# Design review: a nanobody against an FMN-binding split barrel protein

The target is a general stress protein FMN-binding split barrel domain-containing protein from Maritimibacter, and the sequence may be one domain of it. Proteins with this fold commonly bind flavin. The binder is a nanobody, a single antibody domain that reaches its target mainly through three loops, CDR1 to CDR3. Both chains are numbered sequentially.

Target sequence: MSELKKAKTDPTDVFWGTAEDTRFGMLGLKGKDQHLQPMTHFVDRDTNSLWFMTSRDTDLAKAAGEGWQTKMSGDGTEAWFILVSKGQDVQICCKGRLHYSDEMEKHKELWNPVAGAWFDGPEDPKLAVYRLELEEAAIWASTDSSFVFAWEIAKAHAKDEDPDVGTHTVINF

Starting binder sequence: EVQLVESGGGVVQPGGSLRLSCVASRIDYVLWQMAWYRQTPGNQRDWLATIANTGRASYADSVKGRFTVSRDNAKNTVYLQMNSLRPEDTALYYCRDQLWQYWGQGTLVTVSS

Structure prediction before any mutation:
């Protein structure tokens, strides 16, 4: 109930809260003939961005094609990122521009003990850092209570209205 | 097992100030990006502020200019300085580890005449 109500009144907060509560989502480039792949994201509310630290040899790099680092260092390339909340009551499809980052101060800020299991440091040549500059997100939220669901169905029938069990909102960043 | 422990809550009059602290239960636990939230009954937790391991901070519009988040990495502690407190700031205040997603148990702040 709280997520559904909040999605109607403050959908941007639902987006950030869901992104902070989840450990990974599915990331892919628009128009590429490849599957979206799981990527651990890090939230940056200040710049309306999600950040990713991953291996330079990922399927993402292959999907972007030869010279992708140069292409993505400029204006970036269009990408999709999909999140599902832990309770499965919120689904998000966001899009934006994915940039390859060479900002070493930001890489040091992102650096954490989990990354240390895979890379030798923020300067490891195997490390690639990406920023998804968010543009738009579609947010679906639903009730996770069977009692509330049944009540809303009954209330909707009594009032000849649609049941209040879910919503779809689009936000822009 | 790691616990985050908030402290510094209490009762204060409108216009007053409080400083909250958040510390990890283990000294060998390295804090990364940390955040403060608050919660009123019947509502979800609202994000207030985030502080990077480098000290870079961001704030919700509702608290900008009144609240300041800071950290002392040598003490493995994060602070929330709350100034110009209002009755609507009354809530249970939580810190959260943004890497491992651990929550503290909360400290109560009451702002009333």
């Amino acid at each position: 109930m709280s997520e559904l109500k909040k999605a109607k009144t403050d959908p941007t907060d639902v987006f950030w809260g869901t992104a902070e509560d989840t450990r990974f989502g599915m990331l892919g480039l628009k128009g590429k003939d490849q599957h979206l792949q799981p990527m651990t994201h890090f939230v940056d509310r200040d710049t309306n961005s999600l950040w990713f630290m991953t291996s330079r040899d990922t399927d993402l790099a292959k999907a972007a094609g030869e010279g992708w680092q140069t292409k993505m260092s400029g204006d970036g390339t269009e990408a999709w990122f999909i999140l599902v909340s832990k309770g499965q009551d919120v689904q998000i499809c966001c899009k934006g521009r994915l940039h390859y980052s060479d900002e070493m101060e930001k890489h040091k800020e992102l650096w954490n003990p989990v990354a240390g299991a895979w890379f030798d440091g923020p300067e490891d040549p195997k490390l690639a850092v990406y920023r998804l500059e968010l543009e738009e997100a579609a947010i679906w939220a639903s009730t996770d209570s069977s009692f509330v669901f049944a009540w809303e169905i009954a209330k909707a029938h009594a009032k000849d209205e649609d049941p209040d069990v879910g919503t779809h909102t689009v936000i822009n960043f | 097992e790691v616990q985050l422990v908030e402290s510094g809550g209490g009762v204060v009059q409108p216009g007053g100030s409080l400083r909250l602290s958040c510390v990890a239960s283990r000294i060998d636990y390295v804090l990364w990006q940390m955040a403060w939230y608050r919660q009123t009954p019947g509502n979800q937790r609202d994000w207030l502020a985030t502080i990077a391991n480098t000290g870079r901070a961001s704030y919700a519009d509702s608290v900008k200019g009144r609240f300041t988040v800071s950290r002392d990495n040598a003490k493995n502690t994060v602070y929330l300085q709350m100034n110009s407190l209002r009755p609507e700031d009354t809530a249970l205040y939580y810190c959260r580890d943004q890497l491992w997603q651990y929550w503290g148990q909360g400290t109560l702040v009451t702002v009333s005449s």

The site on the target combines a greasy patch with a charged surround. F42, L110, W111, P113 and V114 supply the nonpolar surface. Around them lie acidic residues (D13, E20, D21, D44, D46, E109) and basic ones (K6, R23, R45, K86, K106).

In the starting design, the binder's W32 and L99 cover the greasy patch, R56 pairs with D46 and E109, and R96 and Q101 reach the E20–R23 stretch.

Nothing here has been measured in a laboratory: the structures are predicted, and each effect is judged by how confident a structure prediction model is in the interface.

## 1. L99→M

This variant makes one replacement in CDR3, L99→M, and computed binding goes down sharply. In the starting design, L99 packs against the target's N112, P113 and V114. Methionine is also nonpolar, but the model no longer places the complex with confidence, so there are no reliable new contacts to explain the loss. L99 stays.

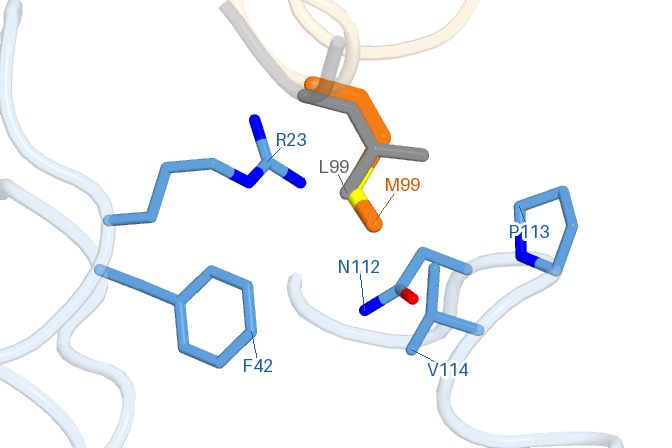
Close-up of L99→M near the target's R23, F42, N112, P113 and V114, with the old side chain gray, the new one orange and the target's residues blue. Dashes in these pictures mark polar contacts in a single prediction; a bond that most other predictions lack is treated as absent in the text.

## 2. Q33→L

The replacement is Q33→L in CDR1, and again computed binding falls a long way. Q33 makes only marginal contact with the target's V43. With leucine the predicted pose becomes unreliable, and the contacts cannot say why. The starting design remains the running best.

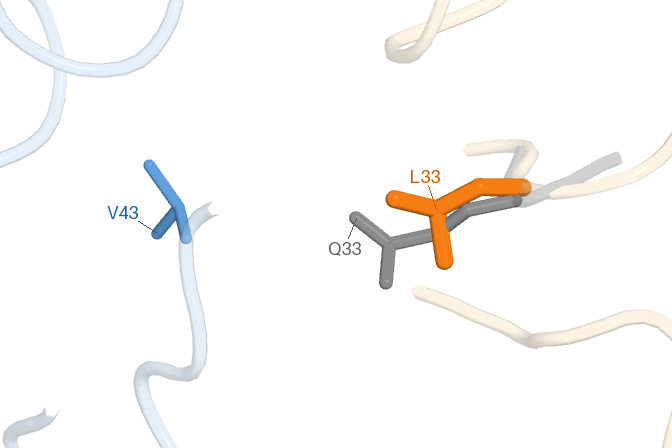
Close-up of Q33→L, laid onto the earlier design's pose, near the target's V43.

## 3. A52→Y

In CDR2, A52→Y sends computed binding up, and the replacement is carried forward. Both side chains pack against the target's E109. Tyrosine is much larger than alanine, so it probably covers more of that residue, though the contact list itself does not change.

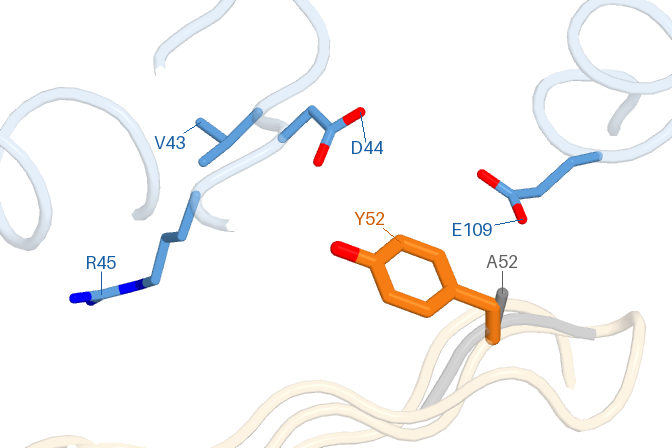
Close-up of A52→Y with the target's V43, D44, R45 and E109.

## 4. L99→Q

Back at CDR3, now with Y52 in place, L99→Q costs a great deal of computed binding. The leucine packs on N112, P113 and V114, while glutamine keeps only N112, to which it also hydrogen-bonds. Elsewhere, W32 and N53 lose their hydrogen bonds to the backbone of E109. A polar side chain is likely a poor substitute on this greasy surface. The variant is dropped.

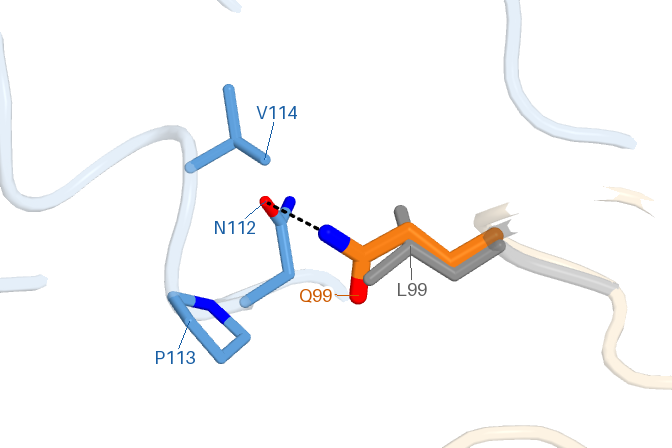
Close-up of L99→Q with the target's N112, P113 and V114.

## 5. Q33→R

Q33→R, in CDR1, raises computed binding and joins Y52 in the running best. Q33 merely grazes E109 in this model; the arginine side chain hydrogen-bonds to the backbone of the target's V43. That new polar contact is a plausible source of the gain.

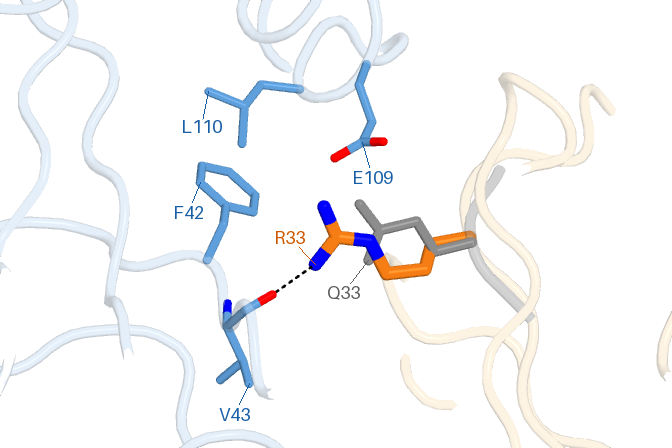
Close-up of Q33→R with the target's F42, V43, E109 and L110.

## 6. L99→V

L99→V takes computed binding far down, so leucine is kept. Valine retains the backbone hydrogen bond to R23 and the packing on N112 and P113, but loses V114. W32 also shifts its contacts, giving up F42 and L110 and gaining P113. Valine is nonpolar but smaller than leucine, which may leave the patch underfilled.

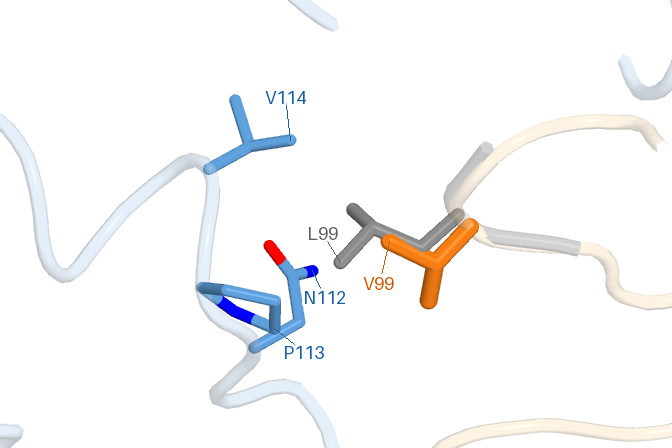
Close-up of L99→V with the target's N112, P113 and V114.

## 7. W32→N

For W32→N in CDR1, the drop in computed binding is large. The tryptophan packs on F42, L110, W111 and N112 and hydrogen-bonds to the backbone of E109 and W111. Asparagine only brushes W111, N112 and P113, and L99 loses V114 as well. A small polar side chain probably cannot replace a broad aromatic one here. W32 stays.

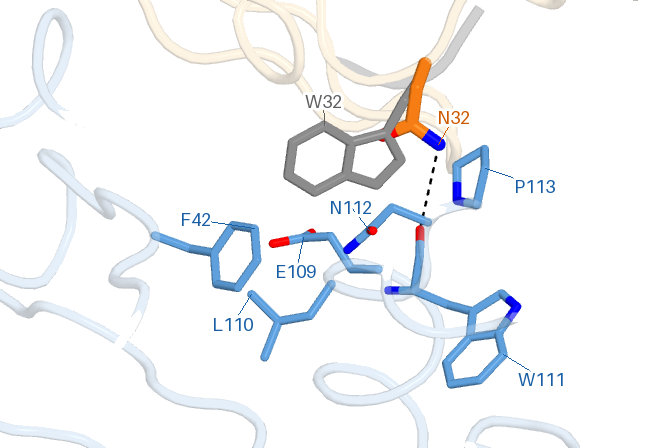
Close-up of W32→N with the target's F42, E109, L110, W111, N112 and P113.

## 8. S58→N

Replacing S58→N in CDR2 makes computed binding go down, and the running best is unchanged. Yet the contacts seem to improve: serine only grazes the target's D46, whereas asparagine packs against it and hydrogen-bonds to it. The listed contacts therefore do not explain this result.

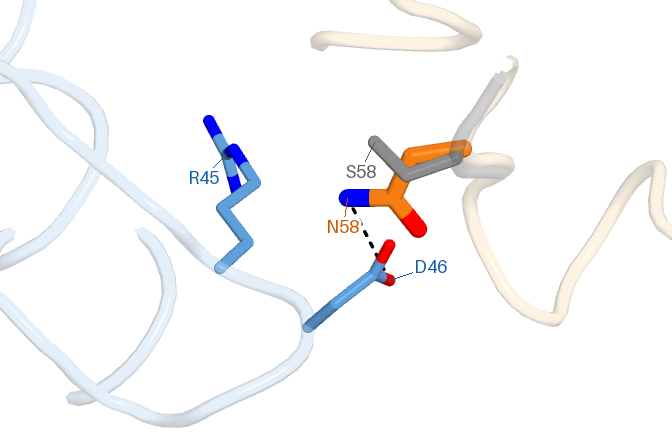
Close-up of S58→N with the target's R45 and D46.

## 9. R56→K

Computed binding also goes down with R56→K in CDR2, and the arginine is retained. R56 forms salt bridges with three acidic target residues, D44, D46 and E109, despite lying near the like-charged K106. Lysine keeps the positive charge and the E109 bridge but loses the other two, and T54 loses its hydrogen bond to E109. The lost charge pairs probably matter.

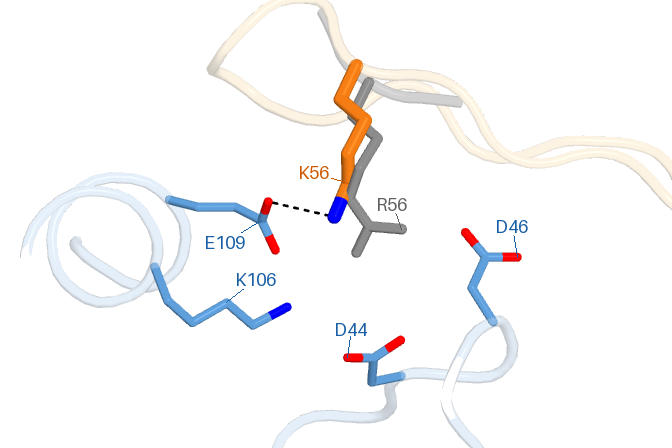
Close-up of R56→K with the target's D44, D46, K106 and E109.

## 10. Q101→D

In CDR3, Q101→D leaves computed binding about level, so it is not adopted. The glutamine side chain hydrogen-bonds to K86 and to the backbone of E20. Aspartate gives up E20 but forms a salt bridge with K86. One interaction may simply offset the other.

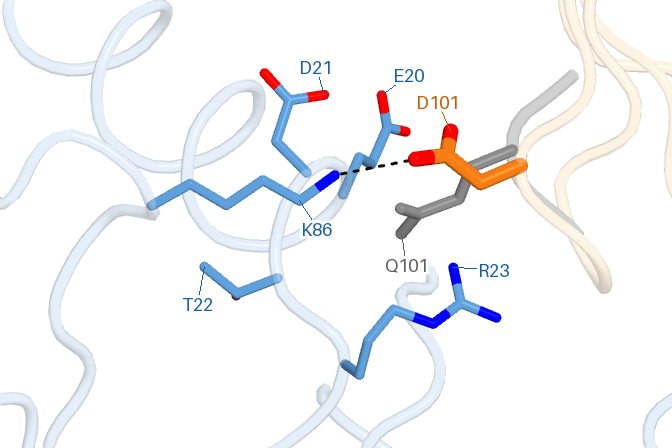
Close-up of Q101→D with the target's E20, D21, T22, R23 and K86.

## 11. Y59→R

Y59→R, toward the end of CDR2, barely moves computed binding, and Y59 remains. Neither side chain has a steady contact with the target, which fits the flat result. The W32 hydrogen bond to the backbone of E109 disappears in this model without a clear cost.

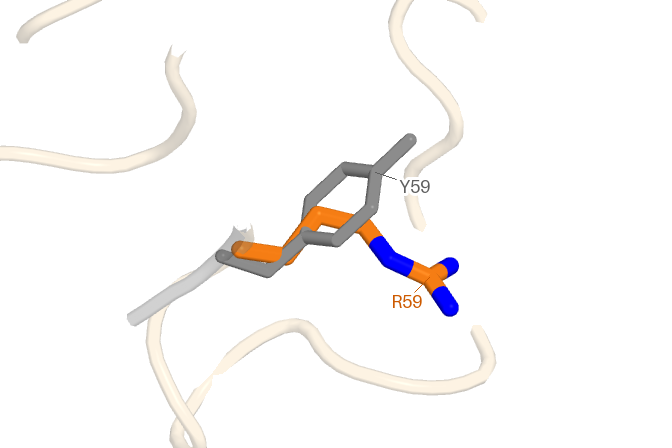
Close-up of Y59→R, where no target residue is close enough to be drawn.

## 12. Q101→L

Another replacement at the same CDR3 position, Q101→L, also holds computed binding roughly steady and is not carried forward. Leucine exchanges the hydrogen bonds to K86 and the E20 backbone for packing on R23. R96 gains packing on D21, while L99 loses its backbone hydrogen bond to R23. This position appears tolerant.

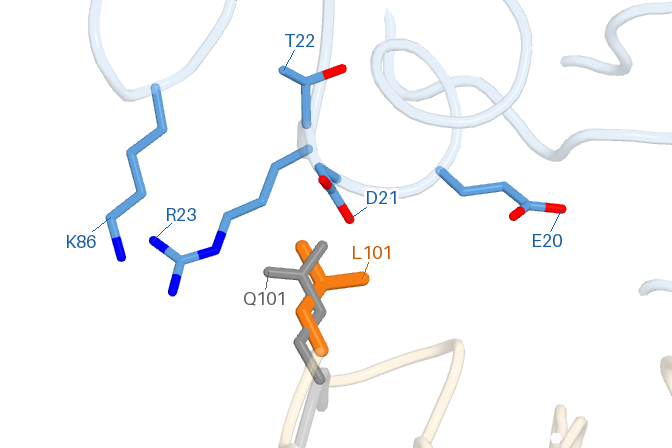
Close-up of Q101→L with the target's E20, D21, T22, R23 and K86.

## 13. Y52→L

Y52→L tests the CDR2 position adopted earlier, and computed binding plunges. Tyrosine packs on E109, which leucine hardly reaches. R33 gains a salt bridge with E109, but W32 loses contacts with E109 and W111, and Q44 loses one with M1. A nonpolar side chain is probably a weaker partner for acidic E109. Y52 stays.

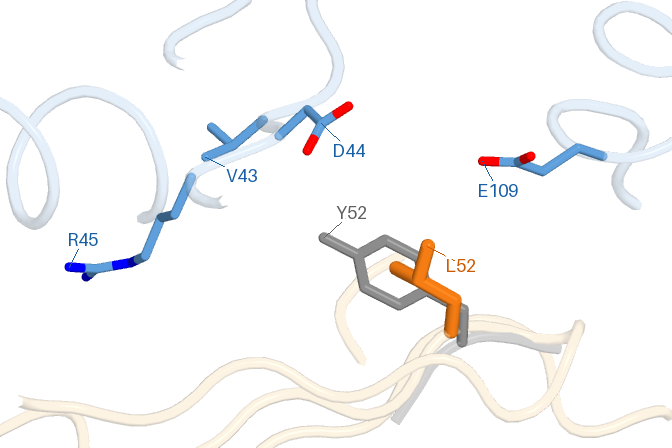
Close-up of Y52→L with the target's V43, D44, R45 and E109.

## 14. R96→H

With R96→H in CDR3, computed binding goes up, and H96 enters the running best beside Y52 and R33. Arginine has a salt bridge with D21 and a hydrogen bond to the backbone of E20; histidine keeps only a hydrogen bond to D21. W100 and Q101 gain packing on R23, D21 and T22, while W32, Q44 and T54 each lose a hydrogen bond. With gains and losses mixed, the cause stays uncertain.

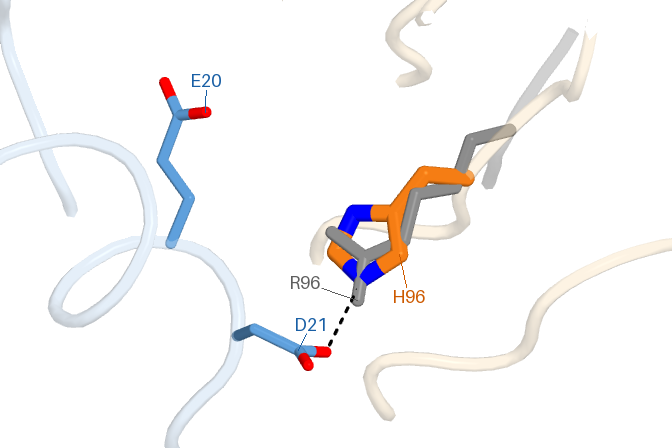
Close-up of R96→H with the target's E20 and D21.

## 15. H96→Y

H96→Y brings computed binding down, so histidine is kept. Tyrosine leaves D21 and hydrogen-bonds to the backbone of E20. W32, Q44 and R56 gain polar contacts, but the packing of W100 and Q101 on R23, D21 and T22 is lost. That lost packing may outweigh the gains.

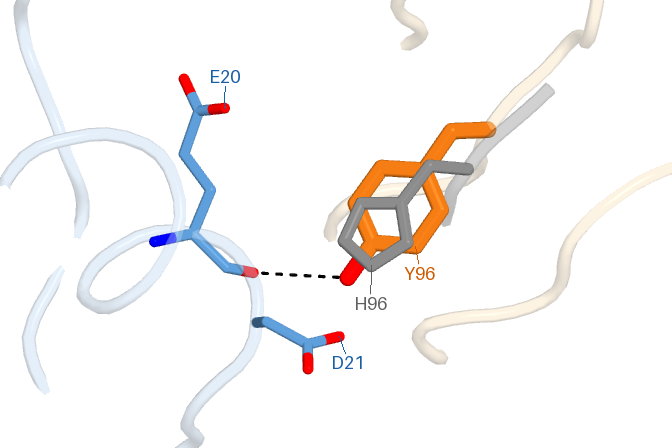
Close-up of H96→Y with the target's E20 and D21.

## The design that stands

The overall best carries three replacements, Q33→R, A52→Y and R96→H, and its computed binding is far above the starting design's.

Final binder sequence: EVQLVESGGGVVQPGGSLRLSCVASRIDYVLWRMAWYRQTPGNQRDWLATIYNTGRASYADSVKGRFTVSRDNAKNTVYLQMNSLRPEDTALYYCHDQLWQYWGQGTLVTVSS

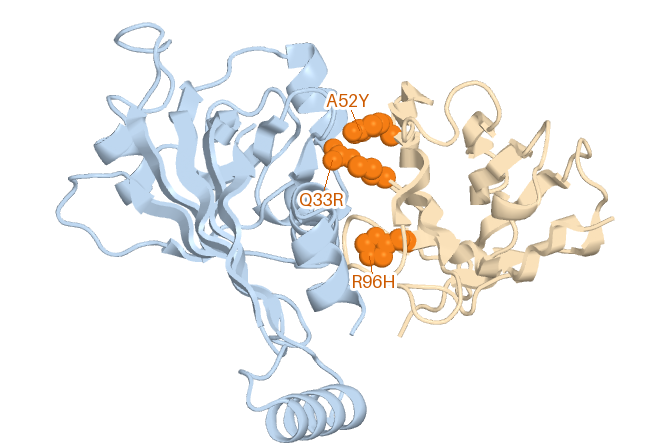
The whole final complex, with the target pale blue, the binder pale orange and the side chains that differ from the start shown as orange spheres.

## What this target wants from a binder

The predictions favor a greasy core made by W32 and L99 over F42, L110, W111, N112 and V114. Position 32 wants a broad aromatic rather than a small polar side chain. Position 99 wants leucine itself: methionine, glutamine and valine all fare far worse.

Around that core, the predictions favor side chains matched to the charged rim. Arginine at 56 suits the acidic D46 and E109 better than lysine does. Arginine at 33 can reach the V43 backbone, while leucine there is best avoided. At 52, tyrosine over E109 is preferred to both alanine and leucine.

Histidine is the best choice tried at 96, ahead of arginine and tyrosine, though the contacts give no firm reason. Serine is preferred to asparagine at 58, also without a clear explanation. Positions 59 and 101 tolerate the replacements tried, so they offer room for change but little evidence of gain.

Finally, an added hydrogen bond is no guarantee of better computed binding, as S58→N shows, and losing one need not hurt, as R96→H shows.